# Nanobody contacts on a MarR-type helix-turn-helix protein

The surface this nanobody covers on its target, an HTH MarR-type domain-containing protein, is mostly helical. One part joins a helix bearing exposed hydrophobic side chains to a basic loop and a short stretch of strand. The other runs along a largely polar helix near the C-terminus.

Target sequence: MARHPTKIVSSEHLVSEECTELSELEYALIMAGNAFNRWMVRCMSAAGEKDMTAIEVSLLHHVSHRERRKKLADICFVLNIEDTHVATYALKKLVARGYVTSEKNGKEVFFSATDAGRALCDRYREVRESCLIATLRESGLTSQQIGEAAQLMRNASGLYDTAARAAASL

Starting nanobody: QVQLVESGGGLVQAGGSLRLSCAASGFTSSIDKSAWFRRAPGKEREFVAAIYARGGYTFYTDSVKGRFTISRDHAKNTVSLQMNSLRPEDTAVYYCATLLEREDDPYWGQGTRVTVSA

The two are predicted to dock like this:
Amino acid sequence: MARHPTKIVSSEHLVSEECTELSELEYALIMAGNAFNRWMVRCMSAAGEKDMTAIEVSLLHHVSHRERRKKLADICFVLNIEDTHVATYALKKLVARGYVTSEKNGKEVFFSATDAGRALCDRYREVRESCLIATLRESGLTSQQIGEAAQLMRNASGLYDTAARAAASL
Amino acid sequence: QVQLVESGGGLVQAGGSLRLSCAASGFTSSIDKSAWFRRAPGKEREFVAAIYARGGYTFYTDSVKGRFTISRDHAKNTVSLQMNSLRPEDTAVYYCATLLEREDDPYWGQGTRVTVSA
């Protein structure tokens, strides 16, 4: 039995009777993704670094987390980055800016944040508290709603990764 | 203490099969995803296959697609990699990785060696 469909006004040509809501989810992902990327860049600019891309911001925070060095393979696995050249290029730019260092230990390359990189992350966090967290308090979004959305996003990563691999075999 | 122990490696002729296993213990929270990586002599560690704990979704690097199958046994807390139609270029040390929910630092095993002879 087909579900009772919600009126779909975005990407109507992609609507499937199997799950009519999926096209709305995909449209929402596009909009939220673009907004989140702008947020990261704008937050970092306010924190003092105007020329970082969204991926460089993400990588700096990840490398700075827990103050331990990280391998490229670990970073890509955790952040779901398939193309290691994208991560490598961004990490090299962070190294050139003085926010990340790299070192070889045997056959492995490790990355870690510098004092400057950690200080930049701290300033980012301060901007985030005053701009994003303050806005969140007034949004009406609950912690439960946000937690459920986060879980859905983690599950959707597996769904889309599997579908993308199947498509590549066509 | 979280421990990952790989097994099942060995020497096999091209065209043969091996099944790798990764036994996990000491986890304090739910698993997000598990994966197999490999490092060939003189090369960097590369991704091979992953499986998400929720939904069981899998994905593979292109060079092993159709030949390798990753699977997970929830009851035994193990992740396996069935490797069929092995080629000499599959020769590597294979590493198991597991990322727990709400963590951003995966756990790694010590590796199991696979050698594929012509």

All structures and binding effects described here come from computation, and none has been measured. Residues are numbered sequentially along each chain, without an antibody numbering scheme. Each variant makes replacements in the current lead, the best-ranked nanobody up to that point.

## The CDRs along the C-terminal helix

The first variant combines Asp32Phe, Phe59Trp, Glu101Met and Tyr107Asp, and it ranks better than the starting nanobody, which has no reliable placement on the target. In CDR1, Phe32 now rests against target Arg154, and in CDR2, Trp59 lies against target Arg165. In CDR3, Met101 meets target Gln151 and Arg154, while Asp107 has no consistent partner. Large nonpolar groups plausibly suit the long arginine side chains, although no single replacement can be credited. All four carry forward.

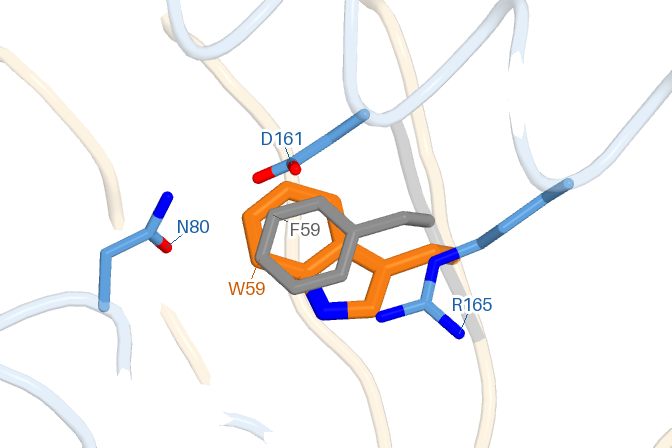
Phe59Trp near target Asn80, Asp161 and Arg165, with the old side chain in gray, the new one in orange and target residues in blue. These views use one predicted model apiece and draw its polar contacts as dashes; the description keeps to bonds found in a majority of the models.

Tyr52Thr, in CDR2, has a negative predicted effect. The tyrosine lies over target Ser157 and Gly158 and hydrogen-bonds to Asp161, whereas threonine only grazes Gly158. A glycine leaves room on a helix surface for a ring, and threonine is probably too short to fill it. New backbone hydrogen bonds from binder Thr58 and Tyr60 do not compensate.

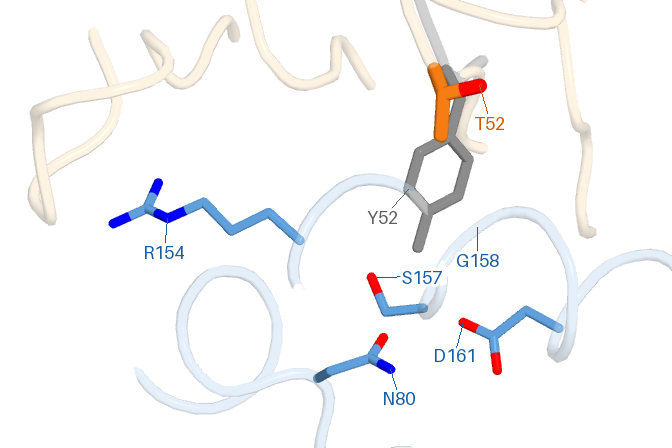
Tyr52Thr beside target Ser157, Gly158 and Asp161.

With Phe32Ile, the nanobody ranks worse and can no longer be placed with confidence. Both side chains are hydrophobic, so the contact with target Arg154 may depend on a flat ring that branched isoleucine cannot imitate.

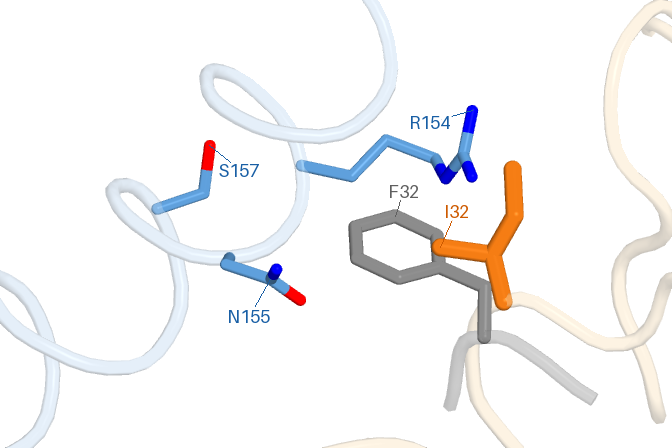
Phe32Ile near target Arg154, Asn155 and Ser157.

## Around the hydrophobic patch

Ala97Leu, at the base of CDR3, is favored by the calculation. Alanine scarcely reaches target Phe77, while leucine sits against its ring, probably burying more nonpolar surface. Nearby, binder Leu99 gains contact with target Val78 and binder Phe37 loses contact with target Phe77. The salt bridge to target Glu108 passes from binder Arg39 to Arg45. Leu97 joins the current lead.

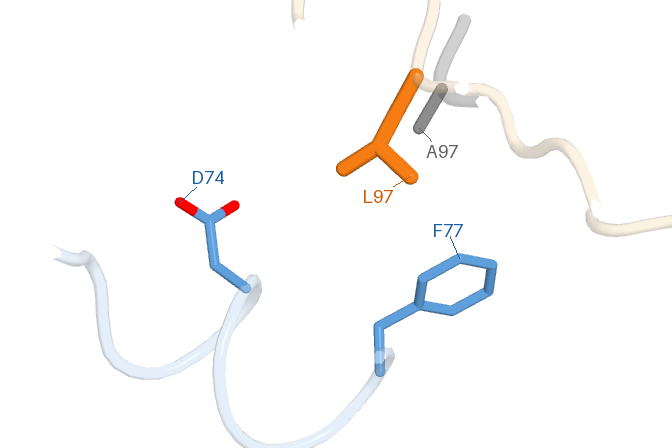
Ala97Leu beside target Asp74 and Phe77.

Pairing Ser34Leu with Asp107Glu gives a poorer predicted binder. The CDR1 serine brushes target Phe77, but the larger leucine finds no lasting contact. Glu107 only skims target Arg68, and binder Arg45 loses its packing against target Glu108. Neither longer side chain gains a firm partner, and their separate effects are unknown.

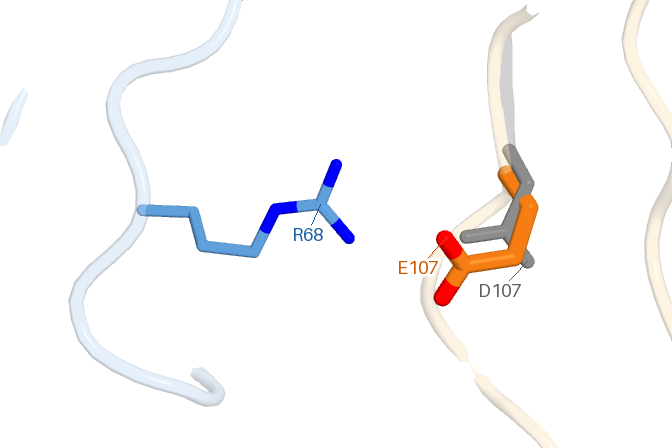
Asp107Glu with target Arg68.

## Between the C-terminal helix and the basic loop

Arg54Val and Trp59Phe, both in CDR2, leave the ranking essentially unchanged. Valine lies against target Asn155 as arginine does, and phenylalanine preserves the contact with target Arg165. The retained packing may explain the tolerance. The current lead keeps Arg54 and Trp59.

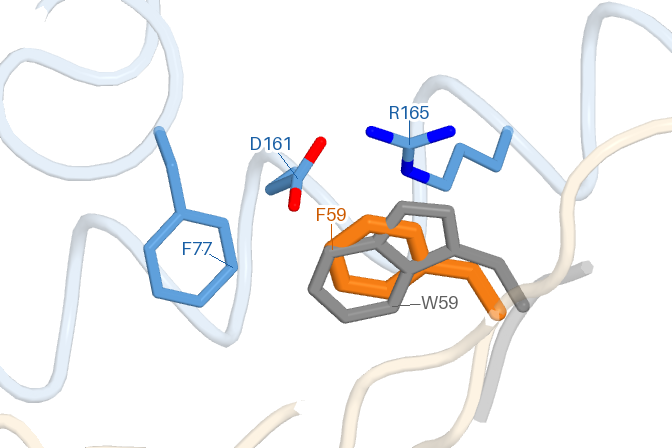
Trp59Phe near target Phe77, Asp161 and Arg165.

In CDR3, Glu103Thr with Asp105Gly is predicted to diminish binding. Asp105 forms salt bridges with target Arg66, Arg68 and Lys70, all of which glycine gives up. Thr103 keeps the backbone hydrogen bond to target Arg154 but loses the glutamate's bridge to Arg66. Binder Asp104 takes over that partner, yet the basic loop appears to prefer the fuller set of acids.

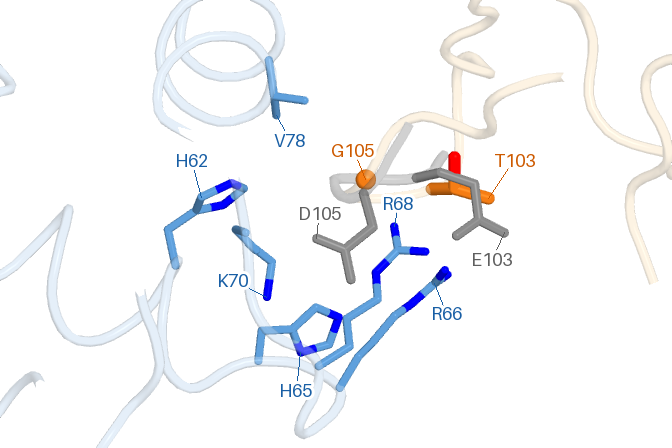
Asp105Gly and Glu103Thr, with target residues including Arg66, Arg68 and Lys70.

A variant carrying Tyr52Arg, Arg54Gln, Asp104Asn and Asp105Thr ranks worse. Each new side chain finds a polar partner: Arg52 pairs with target Asp161, while Gln54, Asn104 and Thr105 hydrogen-bond to target Asn155, Arg154 and His65, respectively. Against this, the tyrosine ring and the salt bridges of Asp105 are gone. Exposed hydrogen bonds compete with water and may not repay those losses.

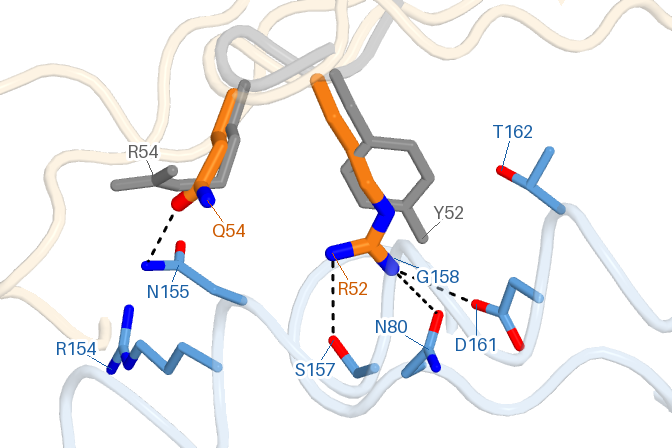
Tyr52Arg and Arg54Gln near target Asn80, Asn155, Ser157, Gly158 and Asp161.

Arg54Val together with Pro106Val makes a far better predicted binder. Val54 retains the contact with target Asn155. In CDR3, proline rests on target Asp74 and Val78, whereas Val106 covers target Phe77 and Val78 and makes backbone hydrogen bonds to Arg66 and Arg68. Framework Arg39 and Glu44 also gain bonds to target Glu108 and Val109. Removing proline frees a backbone NH and may let the loop settle more closely, but neither replacement is tested alone. Both enter the current lead.

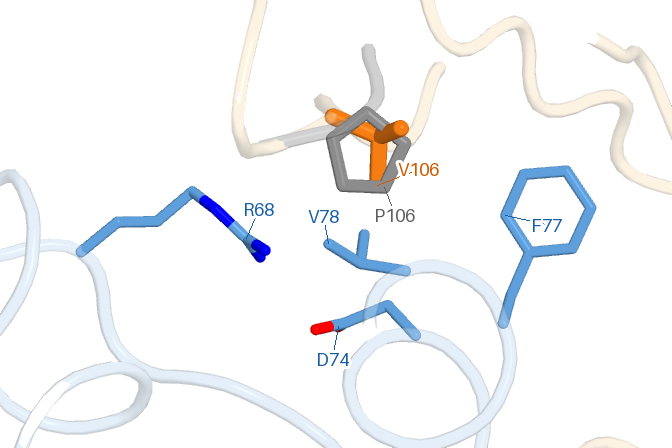
Pro106Val among target Arg68, Asp74, Phe77 and Val78.

## CDR3 and its neighbors across the site

The combination of Lys33Ile, Trp59Asp, Glu103Gly and Asp107Gln is strongly disfavored, and no dependable binding arrangement emerges. In the current lead, Lys33 lies against target Phe77 and hydrogen-bonds to its backbone, Trp59 covers target Arg165, and Glu103 has a backbone bond to target Arg154. Asp107 by now forms salt bridges with target Arg66 and Arg68. With so much altered at once, the cause cannot be narrowed down.

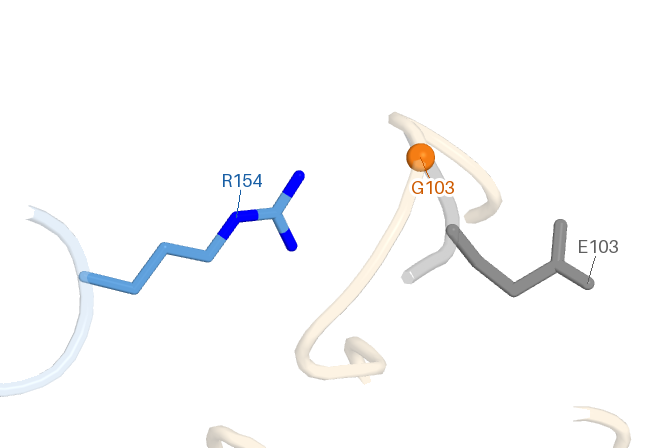
Glu103Gly near target Arg154, with the variant laid onto the earlier design's pose.

For Met101Glu, the predicted effect is strongly negative. Glutamate gains a salt bridge to target Arg154 and a hydrogen bond to Gln151, but gives up methionine's packing against both. Binder Leu100 and Glu103 also lose their backbone bonds to target Arg154. This arginine seems better served by nonpolar cover and backbone contacts than by an opposite charge at this position.

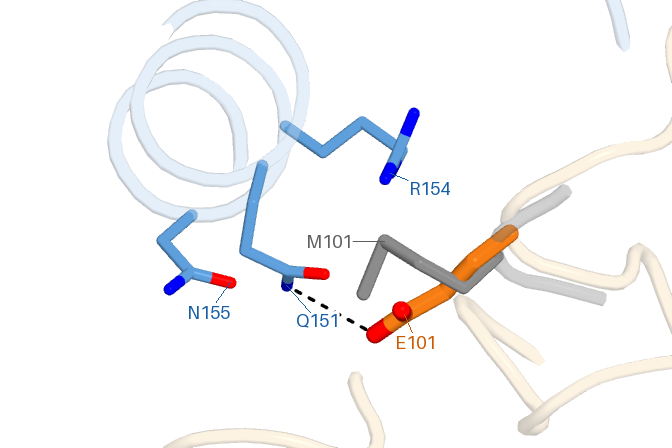
Met101Glu beside target Gln151, Arg154 and Asn155.

Asp107Tyr restores a starting residue and ranks far worse. The salt bridges to target Arg66 and Arg68 give way to a hydrogen bond with Arg66, and binder Glu44 loses its contacts with the target strand. As a lone replacement, this is good evidence that the model prefers a negative charge here, facing the basic loop.

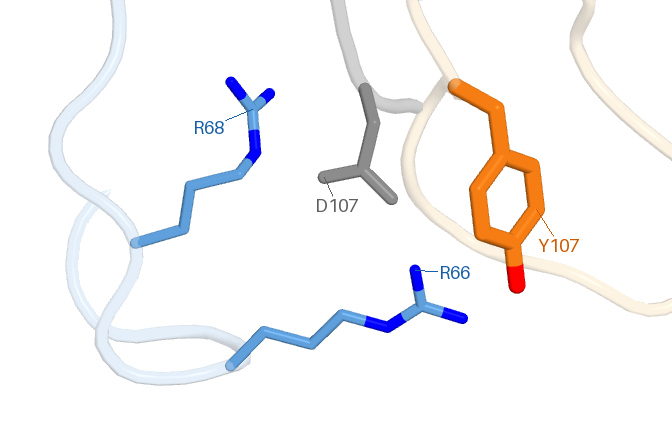
Asp107Tyr with target Arg66 and Arg68.

Ser34Arg plus Leu99Trp is expected to diminish binding sharply, and the nanobody's position becomes uncertain. Both original residues lightly touch target Phe77, with Leu99 also near target Val78 and Arg154. Such light contact need not mean spare room, and the bulkier pair may crowd the interface.

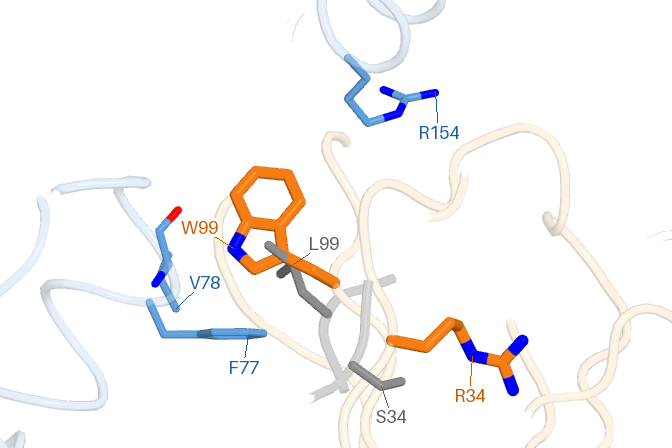
Leu99Trp and Ser34Arg near target Phe77, Val78 and Arg154.

Val106Glu yields a much poorer predicted binder. Glutamate forms a salt bridge with target Arg68 and still meets Val78, but loses the packing against target Phe77 and the backbone bond to Arg66. Although its neighbors in CDR3 are acidic, this position faces the hydrophobic patch, where a carboxylate is probably costly to bury.

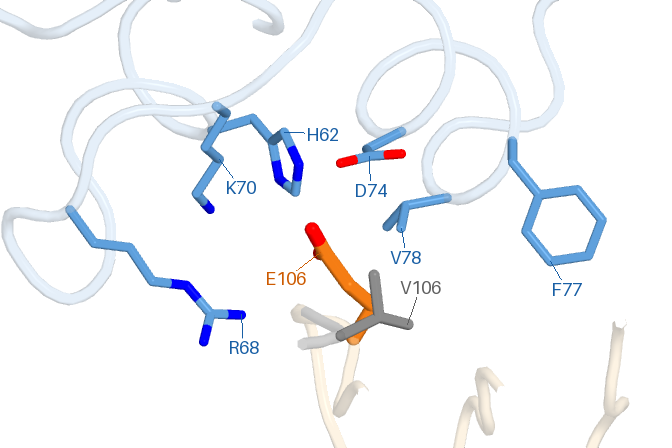
Val106Glu among target Arg68, Asp74, Phe77 and Val78.

## Aromatic contacts on the C-terminal helix

Phe32Asp, Trp59Phe, Val106Pro and Asp107Tyr all restore starting residues, and together they rank far worse. As with the starting nanobody, no convincing complex forms in the model. The variant removes the ring against target Arg154, shrinks the one against Arg165, and takes away the valine and acid serving the hydrophobic patch and basic loop. Their shares in the loss remain unresolved.

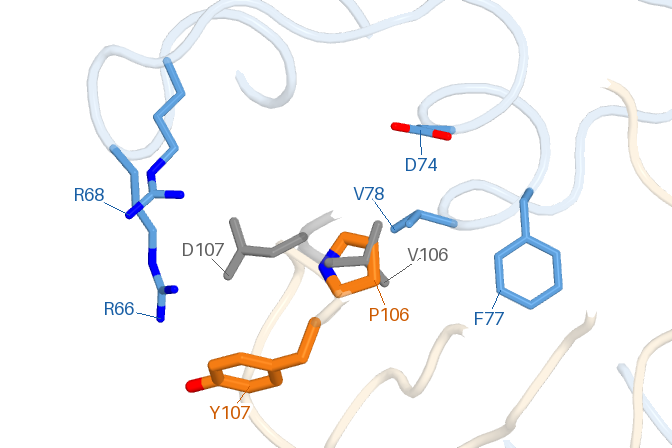
Val106Pro and Asp107Tyr near target Arg66, Arg68, Phe77 and Val78.

Lys33Ser, Trp59Glu, Leu100Tyr and Met101Ser are, as a set, heavily disfavored by the calculation. The nanobody shifts on the target. Glu59 pairs with target Arg165, and Tyr100 lies along the helix and hydrogen-bonds to target Asp161. However, Ser33 lets go of target Phe77, Ser101 hardly reaches target Arg154, and binder Phe32 loses that arginine too. The new contacts apparently cannot replace the old packing.

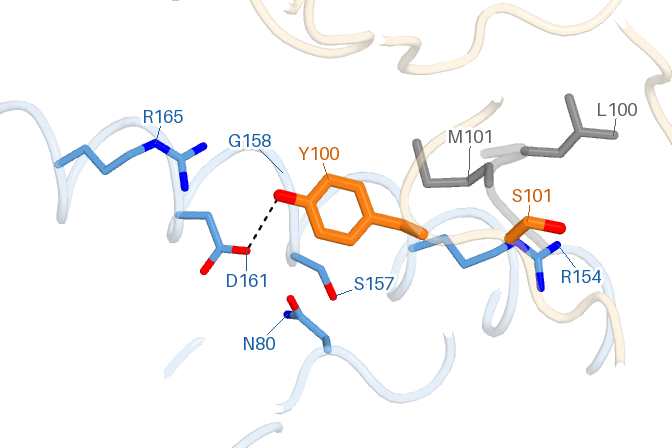
Leu100Tyr and Met101Ser near target Arg154, Ser157, Gly158 and Asp161, with the old binder laid onto the new pose.

Phe32Tyr with Trp59Phe has a large negative predicted effect. Tyr32 stays against target Arg154 and adds a hydrogen bond to Ser157, while Phe59 touches target Asp161, Thr162 and Arg165. These local contacts do not explain the drop, though binder Glu44 does lose its hold on the target strand. Trp59Phe is tolerated in an earlier pairing, but on a different lead, so the cause stays open.

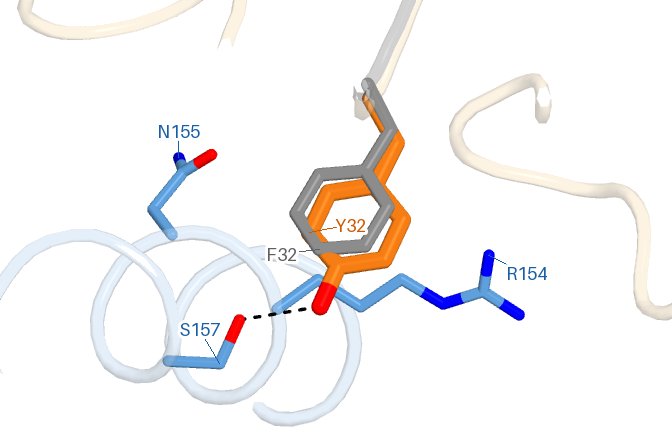
Phe32Tyr beside target Arg154, Asn155 and Ser157.

## The whole interface

The best design overall is the lead formed by Arg54Val and Pro106Val, which also carries Asp32Phe, Phe59Trp, Ala97Leu, Glu101Met and Tyr107Asp. It ranks far better than the starting nanobody, and its interface is predicted with confidence.

Final nanobody: QVQLVESGGGLVQAGGSLRLSCAASGFTSSIFKSAWFRRAPGKEREFVAAIYAVGGYTWYTDSVKGRFTISRDHAKNTVSLQMNSLRPEDTAVYYCLTLLMREDDVDWGQGTRVTVSA

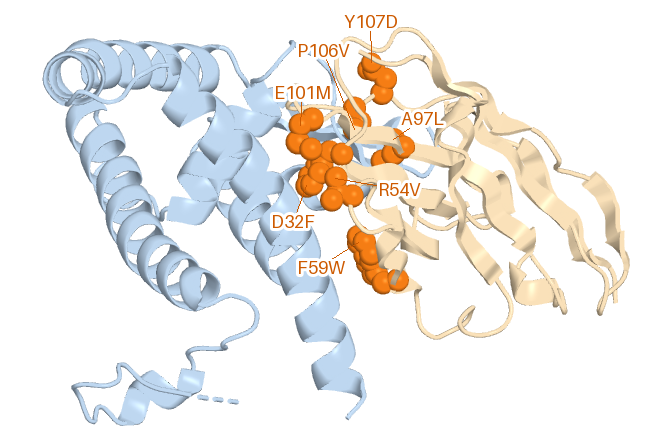
The final complex, with the target in pale blue, the binder in pale orange and side chains that differ from the start as orange spheres.

The predictions favor a CDR3 that serves two adjacent surfaces. Acids at binder positions 105 and 107 face the target's basic loop of Arg66, Arg68 and Lys70. Aliphatic side chains at binder positions 97 and 106 cover the patch around target Phe77 and Val78, with valine at 106 also allowing backbone bonds to the loop.

Along the C-terminal helix, the calculations prefer packing: binder Phe32 and Met101 against target Arg154, binder Tyr52 over target Gly158, and probably an aromatic residue at binder position 59 against target Arg165. Binder position 54 appears more permissive.

The replacements to avoid, on these predictions, are glutamate at binder position 101 or 106, isoleucine at 32, threonine at 52, loss of the acids facing the basic loop, and added bulk at 34 and 99 together. A new salt bridge is a poor modelled trade on this surface when it costs established packing and backbone hydrogen bonds.